# A nanobody against peptide-methionine (R)-S-oxide reductase

The surface of peptide-methionine (R)-S-oxide reductase covered by this nanobody consisted mostly of loops around a few strands, with aromatic side chains lying among charged ones and exposed backbone. All structures and binding outcomes here were computed, and none was measured.

Target sequence: MKGTEPPFSGKYYNCKEKGVYKCVCCGSELFTSETKFDSGTGWPSFWEPIRDSIQEETDASYGMLRTEVMCRKCGSHLGHIFKDGPQPTGLRYCINSASLNLEK

Starting nanobody: QVQLQESGGGLVQAGGSLRLSCAASGSTSNIYSMGWYRQAPGKEREFVATITKLGYTNYADSVKGRFTISRDNAKNTVYLQMNSLKPEDTAVYYCAVIVLIGLGPGYEDEYWGQGTQVTVSS

Backbone model:
């Protein structure tokens, strides 16, 4: 599995191509391009994953603004979820480009 | 470093209104999202509302339609207009921000204010 990319060098930050984003490590389908949005953060952001593709680390939510997310199939770290995303979910999945491979 | 100061809390009768403010100071140039959380005695701290610098907003279901979040980016200040207040809104309200530190996912800092008490009497 490939490590994290340097910031702002990720190939999917501004990517508008249609397709399915897959886990680089195991190929599991994680996000469709239809849930991708411009968050203004410099990193790929999605408002909803493909069903059952993401494992969330369930924290006590006291004082924490973010929750870690991993690929459910292989356990690879992907990024974090925040409650500052757009409707309909209000969620922002902030994901490392290095963890994703787009299949068009 | 970011420091947050809440104001505007107090005692109000049910049905009334309050407006909370939270001013951010220090290294504020990379504040991305600002929001409000609250904690009632004996309960977990819970999400109330957030707003990003792009204007995306999200609210807890319990406050939708009654509370409105807004921000003034020039003043690095976030506001929470609380209308139609109920006794169950009684809590310490905390301002929180997410600051981007520029290295990618996992390179966010979170900062919290000291909180302001809101008490809604029946």
């Amino acid at each position: 599995m490939k490590g994290t990319e340097p910031p702002f060098s990720g190939k999917y930050y501004n990517c508008k191509e249609k397709g399915v984003y897959k886990c680089v490590c195991c190929g599991s389908e994680l996000f469709t391009s239809e849930t991708k949005f411009d968050s203004g953060t410099g990193w790929p952001s999605f408002w909803e994953p493909i069903r059952d593709s993401i494992q969330e680390e369930t924290d006590a939510s006291y004082g924490m603004l973010r929750t870690e997310v991993m690929c459910r199939k292989c356990g690879s770290h992907l990024g974090h979820i925040f409650k500052d995303g757009p409707q309909p979910t209000g969620l922002r999945y902030c994901i490392n480009s290095a963890s994703l491979n787009l299949e068009k | 470093q970011v420091q947050l100061q809440e104001s505007g809390g107090g005692l109000v009768q049910a049905g009334g209104s309050l407006r909370l403010s939270c001013a951010a100071s220090g290294s504020t140039s990379n504040i991305y999202s600002m929001g409000w959380y609250r904690q009632a005695p004996g309960k977990e701290r819970e999400f109330v509302a957030t707003i990003t610098k792009l204007g995306y907003t999200n609210y807890a279901d319990s406050v939708k339609g009654r509370f409105t979040i807004s921000r003034d980016n020039a003043k690095n200040t976030v506001y929470l207009q609380m209308n139609s207040l109920k006794p169950e809104d009684t809590a310490v309200y905390y301002c929180a921000v997410i600051v981007l530190i520029g290295l990618g996912p996992g390179y966010e800092d979170e900062y919290w204010g000291q909180g302001t008490q809101v008490t809604v009497s029946s």

Numbering runs sequentially along each chain, not by an antibody scheme. Residues belong to the nanobody unless marked as the target's. Each candidate was made from, and compared with, the best design so far, called the reference.

## Contacts across the three binding loops

The first candidate changed Thr50 to Ala and Gly106 to Ala. In CDR2, Thr50 had hydrogen-bonded to the backbone of target Lys83 and rested against target Asp84; in CDR3, Gly106 had grazed target Arg66 and His80. The pair was predicted to bind worse. Ala106 gained a backbone bond to target Arg66, but Ala50, lacking a hydroxyl, lost its bond, possibly the greater cost.

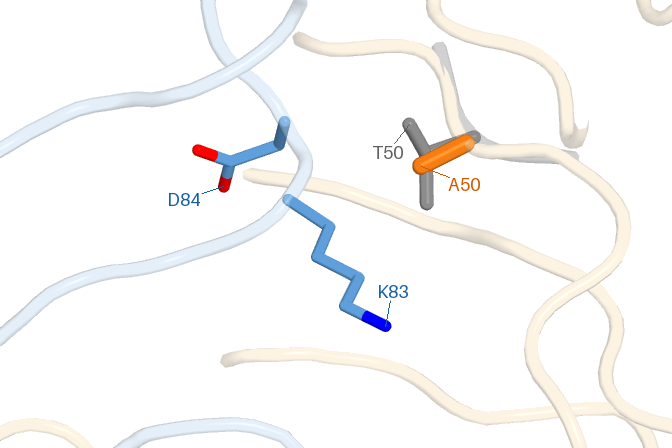
Thr50 to Ala beside target Lys83 and Asp84, with the old side chain gray, the new one orange and target residues blue. Here and below, any dashes link polar atoms that lie close in one sampled model; some don't hold up in repeat predictions, and the text doesn't count them.

Next came Leu54 to Gly and Pro105 to Ile. Leu54 had leaned on target Ser39, and Pro105 on target Trp43, Cys94, Ile95 and Asn96. These edits were predicted to destabilize the complex. Neither replacement held a steady contact, suggesting that glycine offered too little surface or branched isoleucine fitted the proline's site poorly.

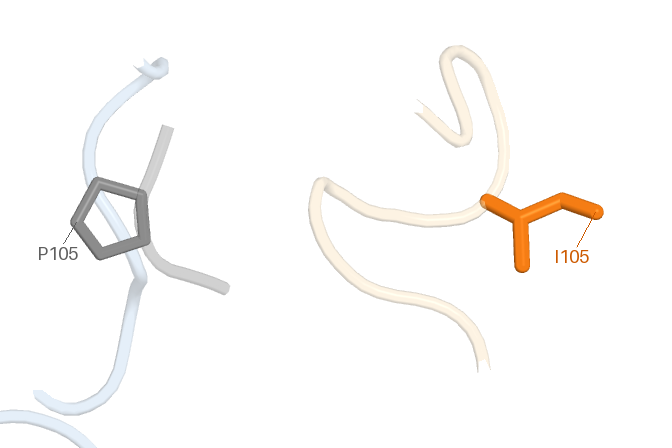
Pro105 to Ile, with the old binder laid onto the new pose and no target residue close enough to draw.

Gly106 to Pro was paired with Glu110 to Ile. The glycine had made only glancing contact, whereas Glu110 had touched target Leu65 and hydrogen-bonded to its backbone. Predicted binding was far worse. No reliable pose emerged, so a stiffened loop and a lost polar group were only possible explanations.

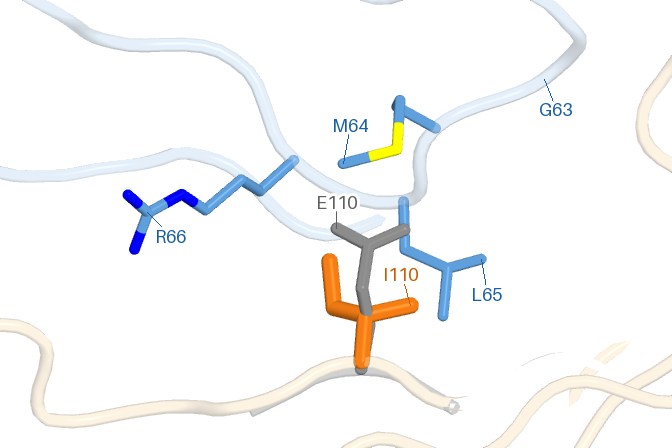
Glu110 to Ile near target Gly63, Met64, Leu65 and Arg66.

Another candidate changed Tyr32 to Leu in CDR1 and Tyr56 to Trp in CDR2. Tyr32 had contacted target Ser39, Thr41 and Arg92, and Tyr56 target Phe37 and Pro86; they had hydrogen-bonded to the backbone of target Ser39 and Asp38, respectively. The combination was predicted to be very harmful. The complex could not be modelled confidently, perhaps because leucine lacked a flat ring or tryptophan was too large.

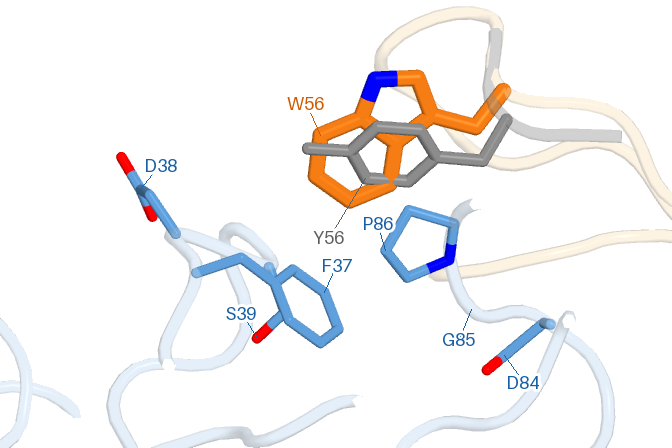
Tyr56 to Trp near target Phe37, Asp38 and Pro86.

Thr52 to Ser and Thr57 to Tyr both fell in CDR2, where Thr52 had rested on target Asp84 and Thr57 had skimmed target Gly85 and Gln87. This candidate was predicted to bind better and became the reference. Tyr57 formed a backbone hydrogen bond to target Gln87, and Tyr32 reached target Asp84, although Ser52 hardly touched it and Thr50 lost its bond. A small resettling of the loop may have been responsible.

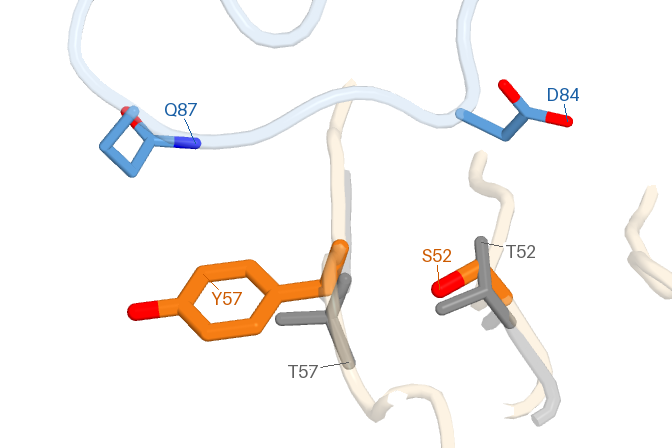
Thr57 to Tyr and Thr52 to Ser, with target Asp84 and Gln87.

Within CDR3, Val97 to Trp accompanied Pro105 to Gln. Val97 had just brushed target Leu65, while Pro105 had occupied the patch around target Trp43. The edits were predicted to destabilize the complex severely. Trp97 added no real contact, Gln105 only grazed target Trp43, and hydrogen bonds in CDR2 rearranged. Flexible, polar glutamine was probably a poor substitute for a compact ring.

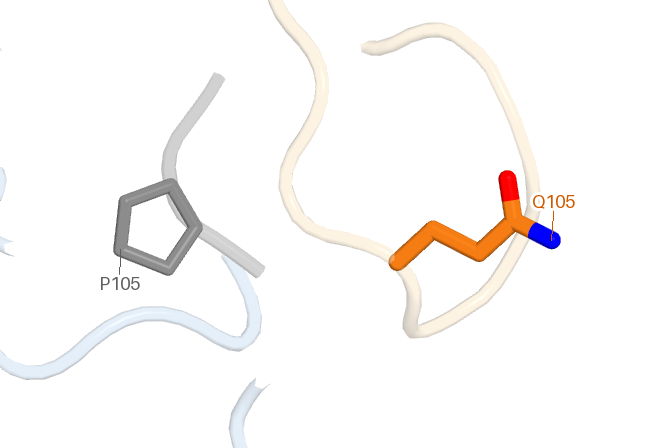
Pro105 to Gln, with the old binder laid onto the new pose and no target residue within drawing range.

## The target's 83–90 loop and Arg66

Ser33 to Pro and Asn58 to Gln altered two hydrogen-bonding residues: Ser33 had bonded to target Asp84, and Asn58 to the backbone of target Lys83 and Gly90. Much worse binding was predicted, with no trustworthy pose. Proline has no donor for the aspartate, and glutamine may have overreached the backbone.

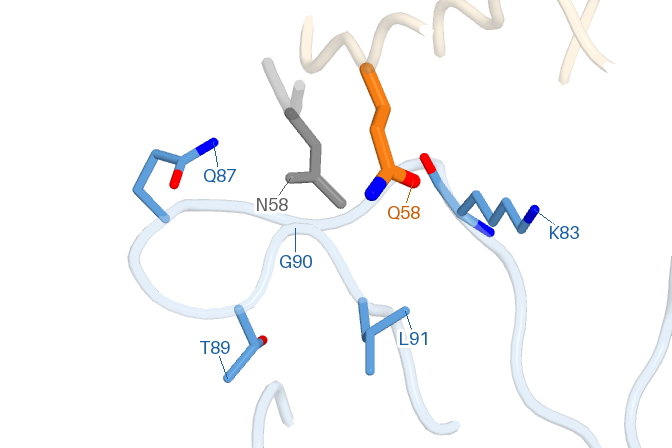
Asn58 to Gln near target Lys83, Gln87 and Gly90.

The following candidate changed Thr50 to Met and Glu108 to Trp. Thr50 had lain against target Lys83 and Asp84; Glu108 had touched target Trp43 and Phe82 and formed a salt bridge with target Arg66. The pair was predicted to stabilize the complex and was carried forward as the reference. Met50 kept the same neighbors. Trp108 lay against target Arg66, His80 and Phe82 and bonded to the arginine through its backbone, while Glu110 took over the salt bridge. The broad indole plausibly suited this aromatic and cationic patch, though its contribution was not isolated.

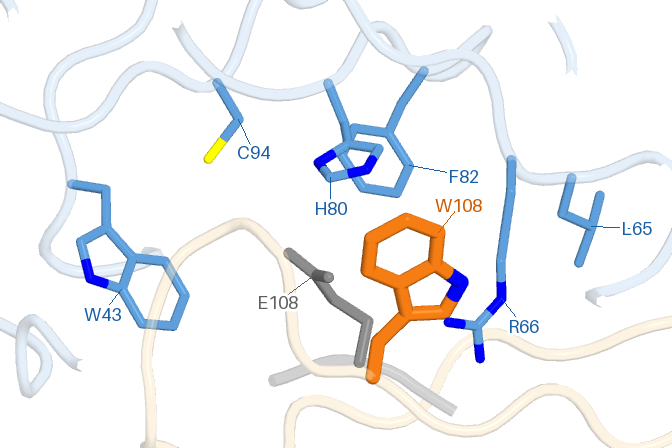
Glu108 to Trp among target Trp43, Arg66, His80 and Phe82.

Leu103 to Arg came with Glu110 to Leu. Leu103 had made a backbone-to-backbone hydrogen bond with target Glu5, and Glu110 had paired with target Arg66. These edits were predicted to be harmful. Both interactions disappeared, and Trp108 no longer lay against target Arg66 and His80, hinting that the salt bridge had helped organize the patch.

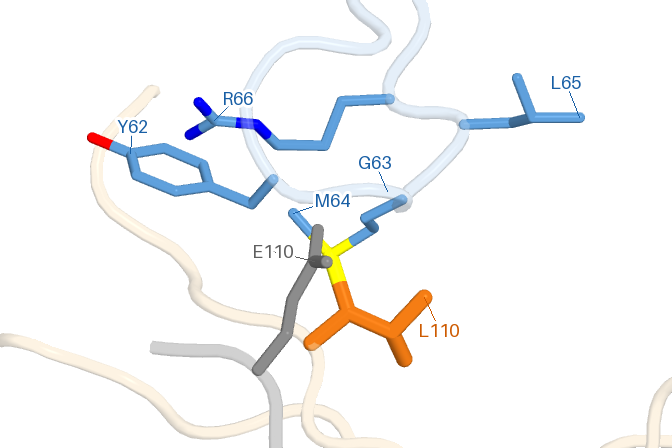
Glu110 to Leu beside target Leu65 and Arg66.

## The target's 37–41 loop and its neighbors

Tyr32 to Phe was combined with Tyr57 to Thr. Tyr32 had bonded to the backbone of target Ser39 and touched target Thr41, Asp84 and Arg92; Tyr57 had touched and bonded to target Gln87. Predicted binding was about the same, and the reference stayed. Phe32 retained only target Thr41, while Thr57 preserved the backbone bond. Apparently neither the hydroxyl at 32 nor the ring at 57 was essential.

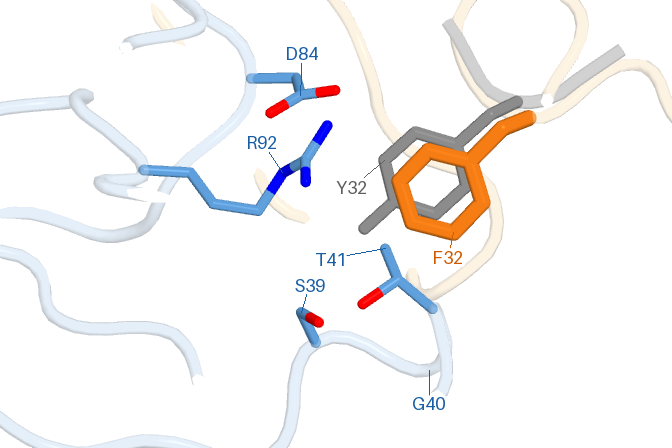
Tyr32 to Phe near target Ser39, Thr41, Asp84 and Arg92.

In CDR2, Met50 to Thr and Leu54 to Asn replaced residues that had covered target Lys83 and Asp84, and target Ser39, respectively. The candidate was predicted to bind worse. Asn54 bonded to the backbone of target Ser39, but Thr50 did not reach target Lys83, and Glu110 lost its salt bridge. The new hydrogen bond seemingly could not make up for these losses.

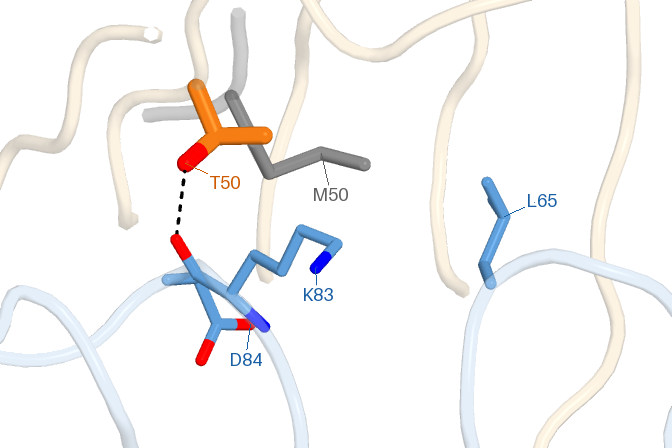
Met50 to Thr beside target Leu65, Lys83 and Asp84.

Tyr56 to Phe and Tyr107 to Phe each removed a hydroxyl. Tyr56 had lain against target Phe37, Gly85 and Pro86 and bonded to the backbone of target Asp38; Tyr107 had touched target Met1. The pair was predicted to be harmless but was not kept. Phe107 merely skimmed target Gly3, while Phe56 kept its packing, suggesting that the ring mattered more than the bond.

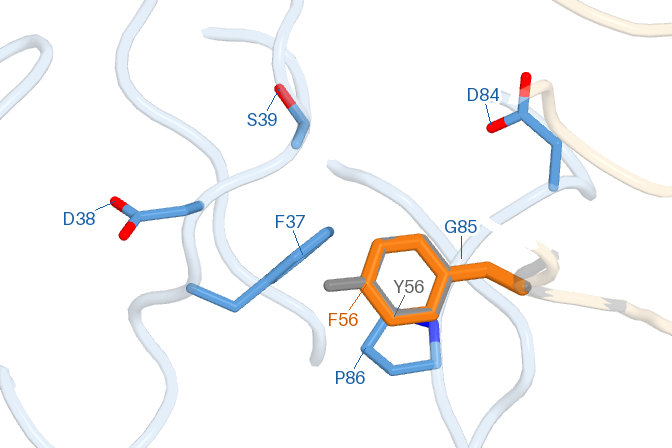
Tyr56 to Phe against target Phe37, Gly85 and Pro86.

Ser52 to Asp joined Pro105 to Met. Ser52 had sat against target Asp84, and Pro105 against target Trp43, Cys94 and Asn96. Together they were predicted to be strongly destabilizing, and no dependable pose was found. Repulsion between neighboring aspartates was a plausible cause, as was losing the proline ring.

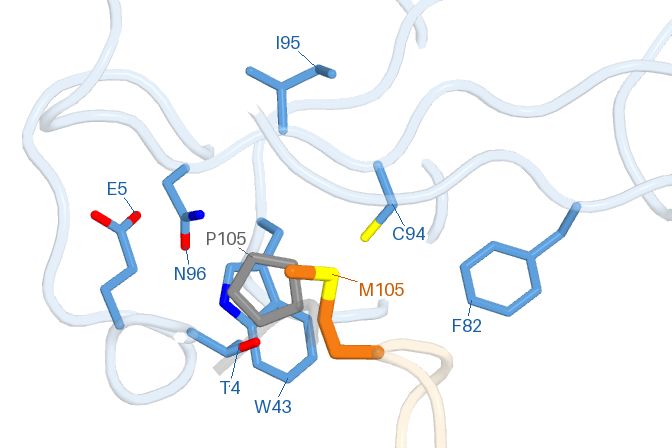
Pro105 to Met near target Trp43, Cys94 and Asn96.

Leu103 to Ile and Gly106 to Arg were then tried in CDR3. Leu103 had held the backbone of target Glu5, and Gly106 had brushed target Met1, Arg66 and His80. Predicted binding hardly changed, leaving the reference in place. Ile103 had no steady contact, Arg106 approached the like-charged target Arg66, and Glu110 traded its salt bridge for a bond to the backbone of target Leu65. The contacts did not explain this tolerance.

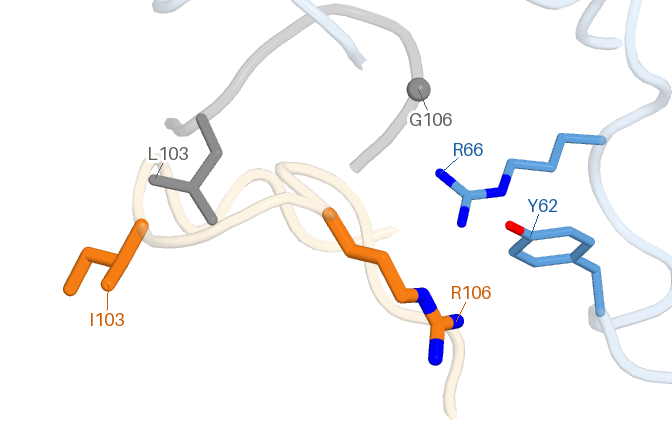
Gly106 to Arg and Leu103 to Ile, with target Tyr62 and Arg66 and the old binder laid onto the new pose.

Tyr32 to Ala and Tyr56 to Met removed the rings that had met target Thr41 and target Phe37, among other neighbors. This was predicted to be harmful. Ala32 had no lasting contact, and Met56 kept the packing without the hydrogen bond. Since phenylalanine had been tolerated at each position, the loss of one or both rings was the likely cost.

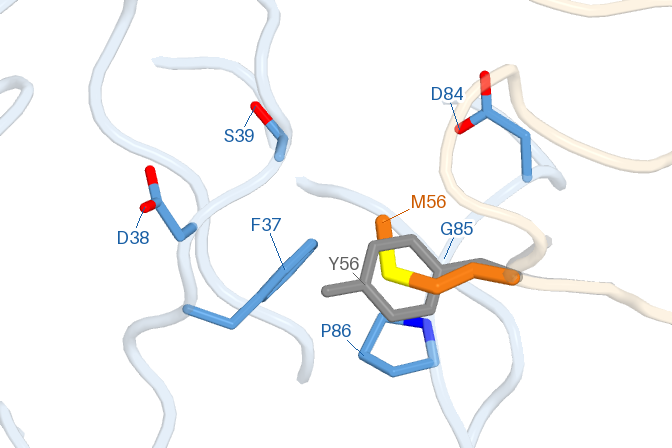
Tyr56 to Met near target Phe37, Gly85 and Pro86.

## Edges and center of the interface

Tyr57 to Asn was made alongside Gly102 to Thr. Tyr57 had rested on target Gln87, and Gly102 had grazed target Pro6 and Pro7. Worse binding was predicted. Asn57 kept the backbone bond and Thr102 settled against target Pro7, but Glu110 lost its salt bridge. As threonine had been tolerated at 57, a disturbed CDR3 was one possible explanation.

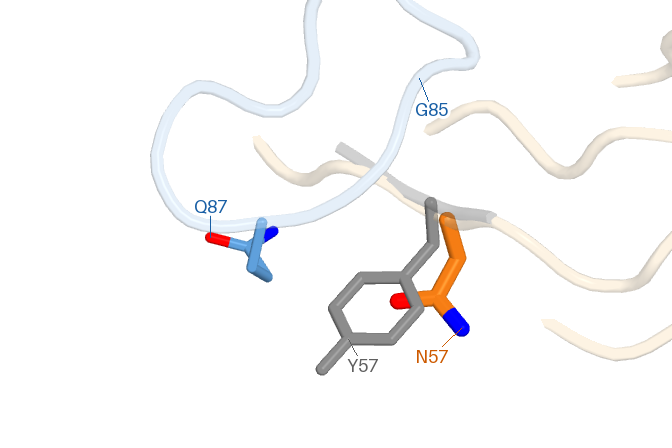
Tyr57 to Asn beside target Gly85 and Gln87.

With Ile101 to Gly and Glu110 to Ile, one residue had made no steady contact and the other had paired with target Arg66. The edits were predicted to destabilize the complex. Gly101 stayed out of contact and Ile110 met target Tyr62 and Leu65, but Trp108 left target Arg66 and His80, as it had with Leu110. Hydrophobic contact seemed a poor exchange for the charge.

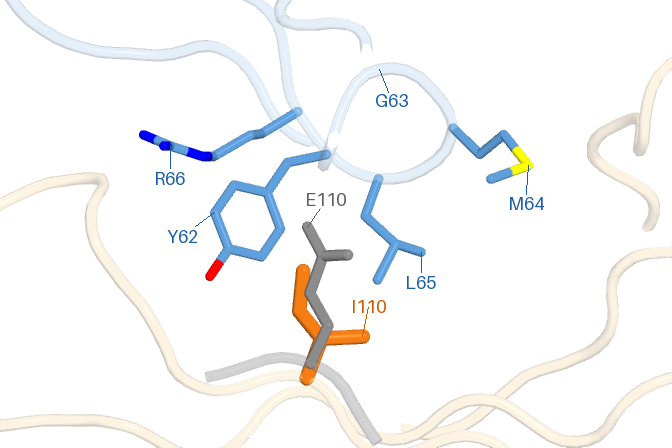
Glu110 to Ile near target Tyr62, Leu65 and Arg66.

Ser33 to Val and Gly106 to Phe replaced a hydrogen-bond partner of target Asp84 and a residue that had only skirted target His80. The candidate was predicted to bind far worse. Phe106 spread over target Lys2, His77 to His80 and Asn96, yet Val33 could not bond to the aspartate, and Tyr57 lost target Gln87. The missing hydroxyl or a pose shifted by the ring may have outweighed the added contact.

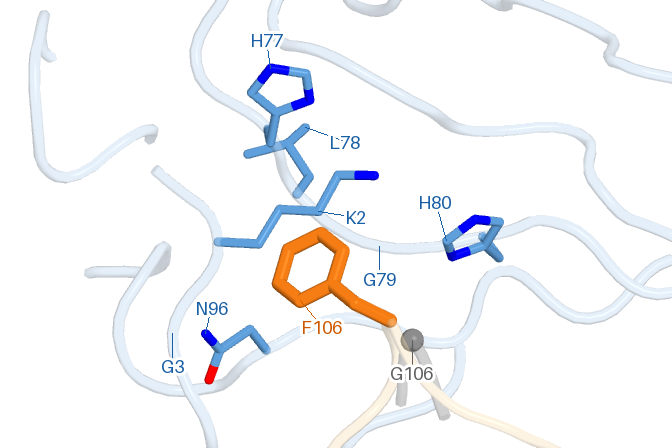
Gly106 to Phe among target Lys2, His77, His80 and Asn96.

Met50 to Tyr and Ser52 to Asp changed two residues that had touched target Asp84, with Met50 also covering target Lys83. The pair was predicted to be highly harmful and gave no credible pose. Like-charge repulsion was again a possibility, as was crowding by tyrosine.

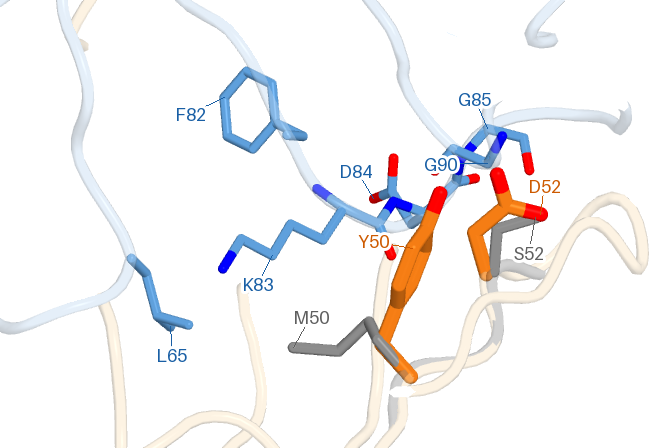
Met50 to Tyr and Ser52 to Asp near target Lys83 and Asp84, with the variant laid onto the earlier design's pose.

## What this target wants from a binder

The best design carried Thr50 to Met, Thr52 to Ser, Thr57 to Tyr and Glu108 to Trp. It was predicted to bind far better than the start, with moderate confidence in the modelled interface.

Final nanobody: QVQLQESGGGLVQAGGSLRLSCAASGSTSNIYSMGWYRQAPGKEREFVAMISKLGYYNYADSVKGRFTISRDNAKNTVYLQMNSLKPEDTAVYYCAVIVLIGLGPGYWDEYWGQGTQVTVSS

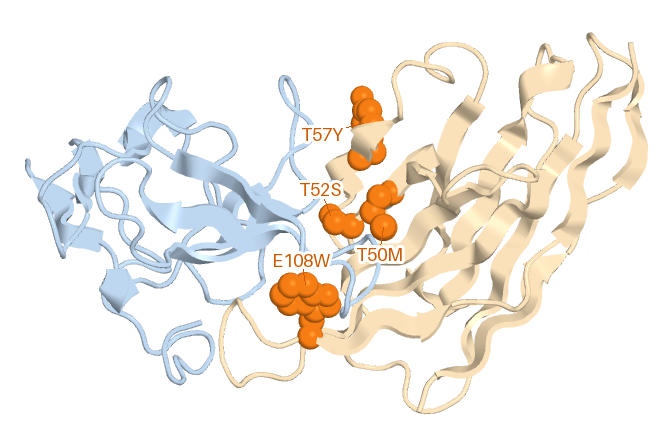
The final complex, with the target pale blue, the binder pale orange and side chains differing from the start as orange spheres.

Because edits came in pairs, preferences at single positions remained inferences. Around target Lys83 and Asp84, the predictions favored a hydroxyl at 33, methionine at 50, a small neutral residue at 52 and asparagine at 58. Along the target's 37–41 loop, they favored tyrosine or phenylalanine at 32 and 56, and leucine at 54. In CDR3, they favored proline at 105 against target Trp43, tryptophan at 108 against target His80 and Phe82, and glutamate at 110 near target Arg66.

The predictions argued against aspartate at 52, an aliphatic residue at 110, proline or phenylalanine at 106, and any of the replacements tried for Pro105.